Substitutions in an antibody Fv against a winged helix-turn-helix protein

The target is a winged helix-turn-helix domain-containing protein from the Terrabacteria group, possibly a single domain of it.

Target sequence: MLARIRVLTRRKGEVIIEKIEFGDLVLSLSTCELECNGKSIHLAYKEFEIMKLLMYHPKILTSKEELINSVWGNDREAIDNNVEAYISFLRKKLLFLKSKVTIKVIRKVGYHLEYSDA

Starting Fv, numbered sequentially along each chain: VH: DVKLVESGGGLVKLGGSLKLSCAASGFNISLYVMSWVRQTPEKRLELVATIAGEDGKKYHPDTMKGRFTISRDNAKNTLYLQMSSLKSEDTALYYCARGSRYHPFILEYWGQGTTLTVSS VL: DVVMTQTPLSLPVSLGDPASISCRSSQSLLDDNGDNELHWYLQKPGQSPKLLIYKASNRASGVPDKFSGSGSGTDFTLKISRVEAEDQGVYFCSQNLYFPATFGGGTKLEIK

Computed backbone of the complex, before any changes:
Amino acid sequence: MLARIRVLTRRKGEVIIEKIEFGDLVLSLSTCELECNGKSIHLAYKEFEIMKLLMYHPKILTSKEELINSVWGNDREAIDNNVEAYISFLRKKLLFLKSKVTIKVIRKVGYHLEYSDA
Amino acid sequence: DVKLVESGGGLVKLGGSLKLSCAASGFNISLYVMSWVRQTPEKRLELVATIAGEDGKKYHPDTMKGRFTISRDNAKNTLYLQMSSLKSEDTALYYCARGSRYHPFILEYWGQGTTLTVSS
Amino acid sequence: DVVMTQTPLSLPVSLGDPASISCRSSQSLLDDNGDNELHWYLQKPGQSPKLLIYKASNRASGVPDKFSGSGSGTDFTLKISRVEAEDQGVYFCSQNLYFPATFGGGTKLEIK
């Protein structure tokens, strides 16, 4: 299992999740920054929410509909094309970070992550 | 060492039911995508079902839905295939297969298979 | 479902000669990352399938470099530079870009 969730602090009995890790990526939930090998980039809010879902469940196919429901809520009919656009933005940011993680699709089912260990 | 051992195959009448098992060792099945793939008497390979993720999300081809259900028992490190309403075309050798570590949906390890024969 | 068509169905080859197997898909297997989601398996007599090549051209662990894969989109080729007796069996191509994953009908390679 390469996906890990780190708990850094507790407040008033609550467990606060601060970071999610997968492959060479670390996502900071407090800053919305994605880090790879000492290099980081800020994620726009919807990029952050999508990446959080994918990194939290890297071994599950997450459908476009599940992404819309989780990230856009009740406005989903107006935003189908936006999921594909935000995936494209995330792919560019992964390229900038030189991450070995890729966002993959199994068509008509959903998105998942791969990590090249080479 | 990764090892997958299928069992529970046999002779079943049309419309019958059977549950296949796959005992896994050398890895934790909850950490990998697991699939059932069958090989027909004509030697064609067909995906039957896939299970993935810690919560065990299940994926079945449309031709298998309602008749076949993949499941697992993480404590026993064992994969299952529940089959019902069996048809003659379900006669096949059933393989348990594991996805690779970093390419989860590419099947890297296969068991030896267990044979189901559906008789009229 | 994506149909995978292999040719030839039977491939008799002399020891030491090269062999070439073709796989054609009914839909492009080139994904948005530039990967071709086409994989090759070898099933030796009496054995289960074993992953040989993944993503069109990458050899799986422990696979000798006499095996090479090429192609993109809908047309793919597996080549064996020098066939030995241990290479006999049925070769399958497979795709997993579209659910469900599907397999070709197989190519039986035999020493003549």

All structures and binding changes here are computed predictions, not laboratory measurements.

1. With E to P at VL position 37 introduced, predicted affinity rises. This CDR-L1 glutamate forms a salt bridge with target K104 but sits near the like-charged target E114. Proline makes no steady contact, VL D35 also ceases to crowd E114, and VH F105 gains contact with target K59. Relief of repulsion may offset the lost bridge here. This mutant becomes the reference.

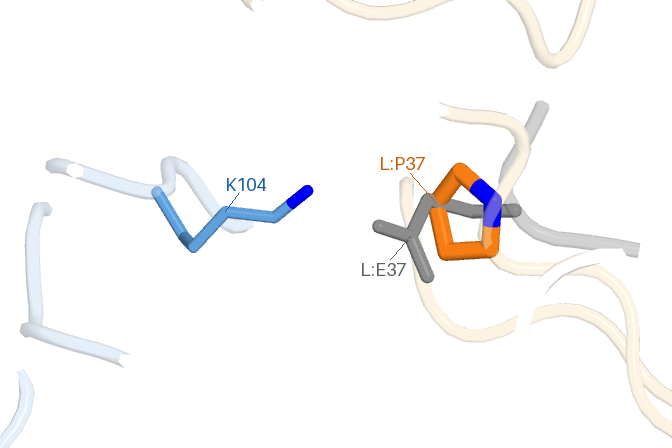
E to P at VL 37 beside target K104, with the old side chain gray, the new one orange and target residues blue. These views use one predicted model apiece and draw its polar contacts as dashes; the text counts only contacts that most of the models share.

2. With Y to N at VH position 59, Y to H at VH 102 and N to W at VL 33, the modelled hold on the target loosens sharply. No reliable complex emerges. In the reference, VH Y59 and VL N33 hydrogen-bond to the target backbone at L61 and I103 respectively, while VH Y102 lies against target Y115 and D117. Any of these disruptions could be responsible, and none is kept.

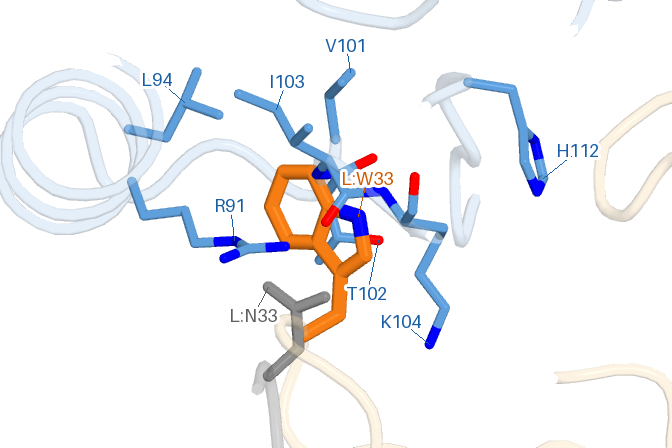
N to W at VL 33, overlaid on the reference pose, near target R91, T102 and I103.

3. In silico, P to V at VH position 104 should greatly lower affinity. This CDR-H3 proline rests against target K59, and the mutant cannot be placed with confidence. Proline restricts the backbone, so this version of the loop may depend on it for shape. The reference stands.

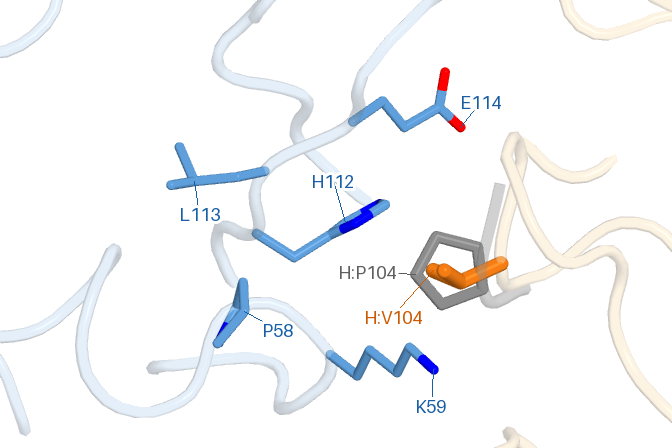
P to V at VH 104 near target K59, H112 and E114.

4. With S to D at VH position 100, R to E at VH 101 and Y to R at VH 102, computed affinity rises. In CDR-H3, VH R101 only grazes target K59, whereas glutamate forms a salt bridge with it and touches target L2. VH R102 keeps tyrosine's backbone hydrogen bond to target Y115 and adds a salt bridge to target D117. VH D100 makes no steady contact. Better charge matching is a plausible cause, though no substitution is isolated. This mutant becomes the reference.

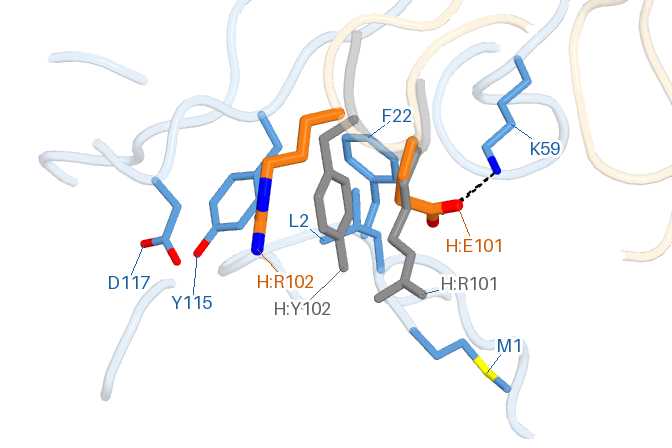
R to E at VH 101 and Y to R at VH 102, with target L2, K59, Y115 and D117.

5. With A to E at VH position 52, the predicted hold loosens greatly. The CDR-H2 alanine sits against target I60, and the mutant yields no dependable binding pose. A longer, charged side chain may be hard to accommodate with the surrounding loops as they stand. The reference is retained.

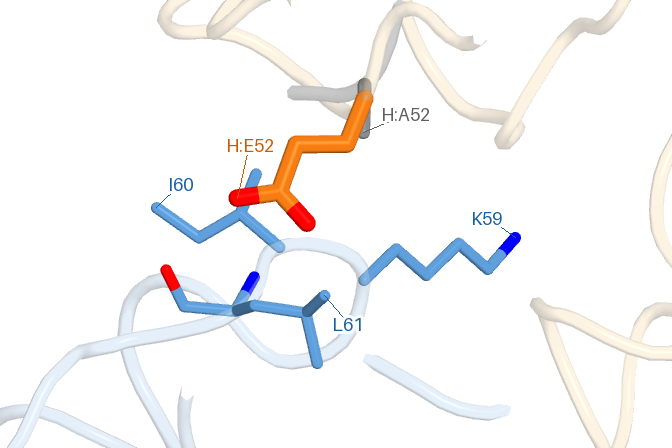
A to E at VH 52, overlaid on the reference pose, beside target K59, I60 and L61.

6. In silico, L to Y at VH position 31 with L to G at VL 97 should leave affinity about the same. These CDR-H1 and CDR-L3 positions keep their backbone hydrogen bonds, to target K59 and R107 respectively, which need no particular side chain. Tyrosine adds contact with target M1, while glycine gives up packing against R107 and VL D32 loses its salt bridge there. Gains and losses may cancel, and the reference stays.

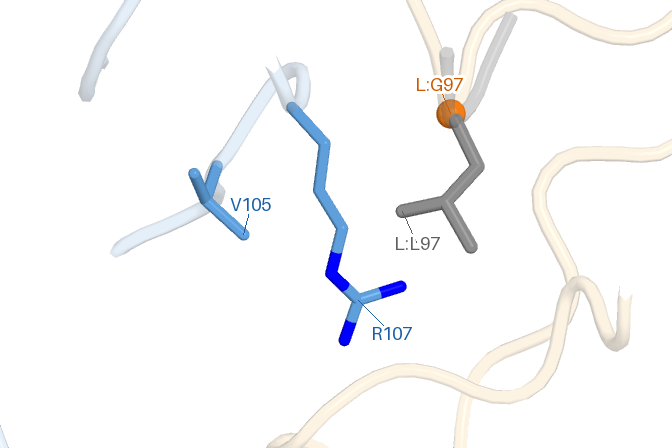
L to G at VL 97 near target V105 and R107.

7. With P to V at VH position 104 introduced again, now beside the altered CDR-H3 residues, predicted affinity falls steeply. Valine still touches target K59, but VH E101 loses its salt bridge there and VH R102 its backbone bond to target Y115. New hydrogen bonds from VH E54 to target H57 and VH H103 to target E114 apparently do not compensate. The loop seems to shift, and the substitution is dropped.

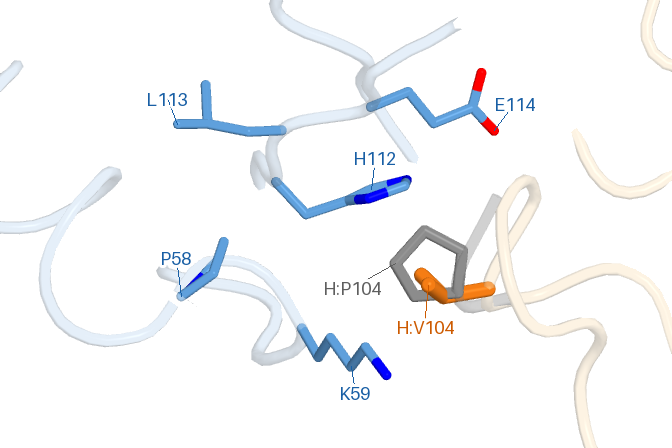
P to V at VH 104 beside target P58, K59 and E114.

8. With E to G at VH position 101, the computed hold loosens markedly. Glutamate's salt bridge to target K59 and packing against target L2 give way to glancing contact. VH R102 also slips from target Y115, and VH F105 from K59, suggesting that flexible glycine unsettles the wider loop. The reference is unchanged.

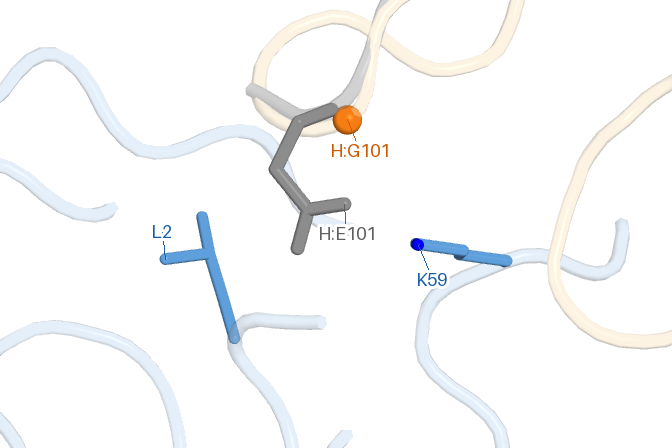
E to G at VH 101 with target L2 and K59.

9. In silico, V to L at VH position 33 with Y to I at VH 59 should weaken binding substantially. The complex becomes uncertain. VH V33 in CDR-H1 only brushes target K59, whereas VH Y59 in CDR-H2 bonds to the target L61 backbone and meets target V109. Isoleucine lacks tyrosine's reach and hydroxyl, though the leucine could also be at fault. Neither is kept.

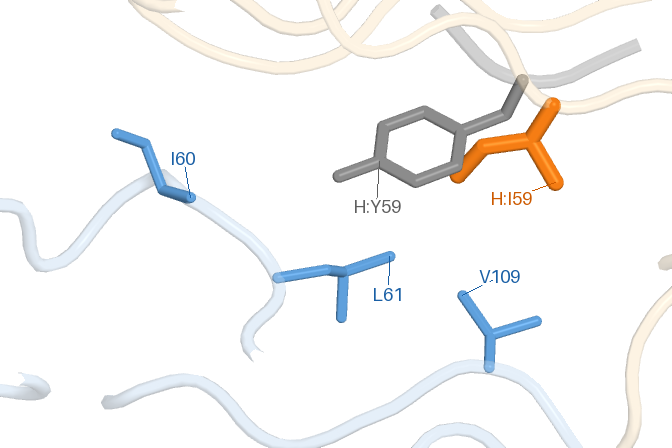
Y to I at VH 59 near target I60, L61 and V109.

10. With L to I at VH position 31 and F to W at VH 105, predicted affinity falls. Isoleucine keeps the backbone bond to target K59 and touches target L2. Tryptophan retains phenylalanine's contacts with target L61, I106 and H112, but trades packing against target K59 and I60 for a hydrogen bond to the K59 backbone. VH R102 loses packing against target L2 and Y115, perhaps because the larger ring displaces CDR-H3. The reference stands.

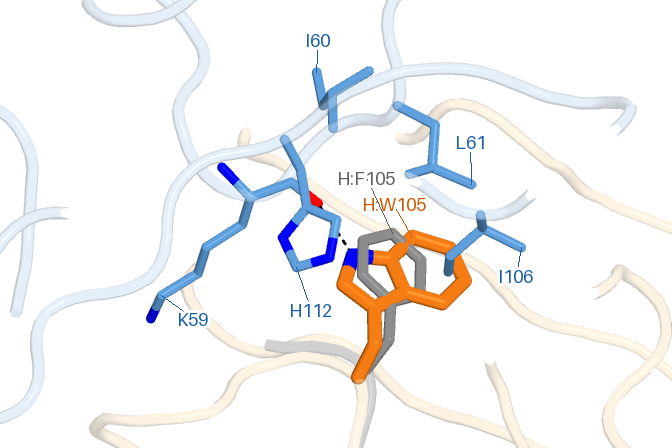
F to W at VH 105 among target K59, I60, L61, I106 and H112.

11. With R to P at VH position 102, F to Y at VH 105 and N to K at VL 33, the modelled hold loosens drastically. No trustworthy arrangement is found. Proline cannot bridge to target D117, tyrosine brings a hydroxyl to a largely nonpolar patch, and lysine puts positive charge near target R91, which asparagine hydrogen-bonds. Their effects cannot be separated, and all are discarded.

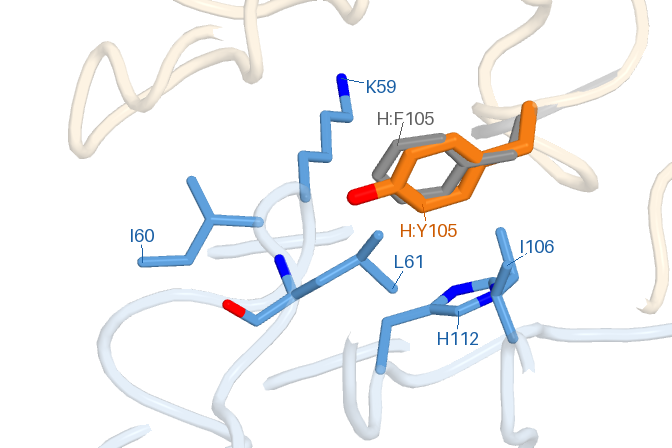
F to Y at VH 105, overlaid on the reference pose, near target L61, I106 and H112.

12. In silico, F to L at VL position 99 should lower affinity considerably. Leucine still meets target V109, but this CDR-L3 position loses its backbone bond to target R107, and VH R102 loses packing against target L2 and D117. The ring may help orient the Fv, although the contacts do not fully explain so large a drop. Phenylalanine stays.

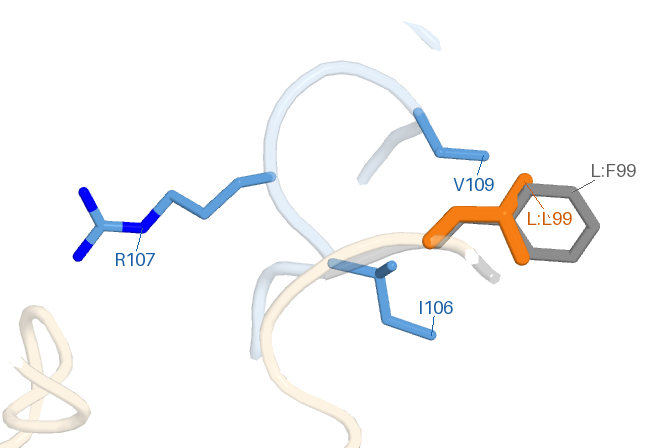
F to L at VL 99 with target I106, R107 and V109.

13. With E to Q at VH position 101 and F to K at VH 105, computed affinity drops sharply. The mutant has no convincing pose. Glutamine removes the charge paired with target K59, and lysine replaces an aromatic ring with a charge beside target L61 and I106. Either could be costly, and the reference remains.

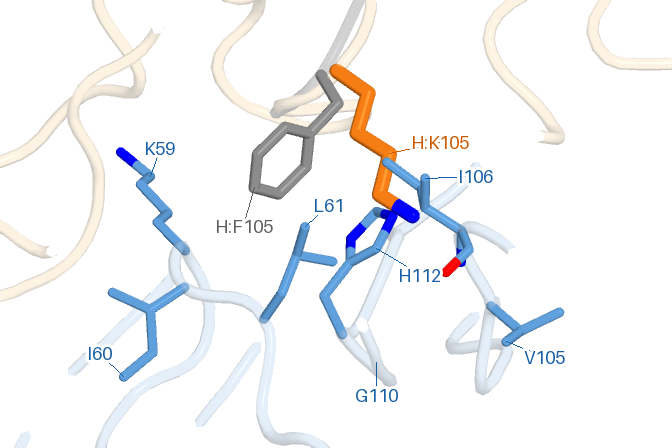
F to K at VH 105, overlaid on the reference pose, near target L61, I106 and H112.

14. With D to E at VH position 55 and P to E at VL 37, the predicted hold tightens. VH D55 in CDR-H2 has no steady contact, but the longer glutamate hydrogen-bonds to target H57 and reaches target I60. Restoring VL E37 recovers both the salt bridge to target K104 and the proximity to target E114. VH E101 loses its bridge to target K59, and VH R102 its contacts with target Y115. The added reach in CDR-H2 may outweigh these losses, but it is not tested alone. This mutant becomes the reference.

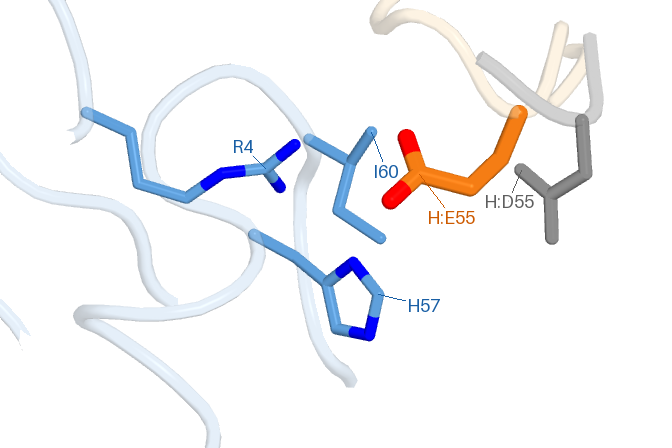
D to E at VH 55 near target R4, H57 and I60.

15. In silico, L to D at VH position 31, A to E at VH 52 and P to V at VH 104 should together raise affinity. VH D31 loses leucine's backbone bond to target K59. VH E52 keeps alanine's contact with target I60 and adds packing and a hydrogen bond to the backbone at target L61. VH V104 touches K59, whereas proline had shifted to target E114, and VH E54 replaces VH E55 at target H57. VH E52 and V104 each fared badly alone in earlier references, so their value appears to depend on context. All three substitutions are kept.

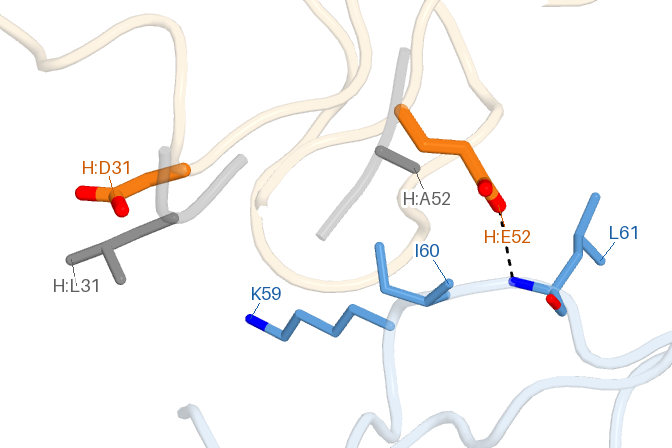
A to E at VH 52 and L to D at VH 31, with target K59, I60 and L61.

Mutant 15 is the best design overall, with a confidently modelled interface and predicted binding far stronger than at the start. It carries VH D31, E52, E55, D100, E101, R102 and V104, while VL is back to its starting sequence.

Final Fv: VH: DVKLVESGGGLVKLGGSLKLSCAASGFNISDYVMSWVRQTPEKRLELVATIEGEEGKKYHPDTMKGRFTISRDNAKNTLYLQMSSLKSEDTALYYCARGDERHVFILEYWGQGTTLTVSS VL: DVVMTQTPLSLPVSLGDPASISCRSSQSLLDDNGDNELHWYLQKPGQSPKLLIYKASNRASGVPDKFSGSGSGTDFTLKISRVEAEDQGVYFCSQNLYFPATFGGGTKLEIK

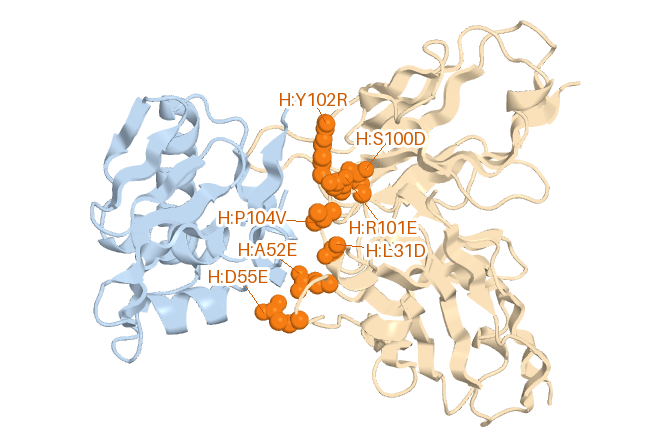
The final complex, with the target pale blue, the binder pale orange and side chains that differ from the start as orange spheres.

For this target, the predictions favor aromatic residues at its nonpolar patches: VH F105 against target L61, I106 and H112, and VH Y59 and VL F99 against target V109. Around these, they favor complementary charges: acidic VL residues at 31, 32 and 35 facing target K104, R91 and R107, VH K57 and R102 facing target E66 and D117, and VL K55 facing target E114. VL N33 supplies hydrogen bonds to target R91 and I103, while long CDR-H2 glutamates reach the target stretch from H57 to L61. VH 101 is best left as glutamate, whereas VL 37 accepts glutamate or proline.

The predictions argue against glycine at VH 101 and leucine at VL 99. Replacing VH Y59, VH F105 or VL N33 also looks risky, though these were only changed in combination. VH E52 and V104 are best avoided as lone substitutions, since they are favored only together and alongside VH D31 and E55.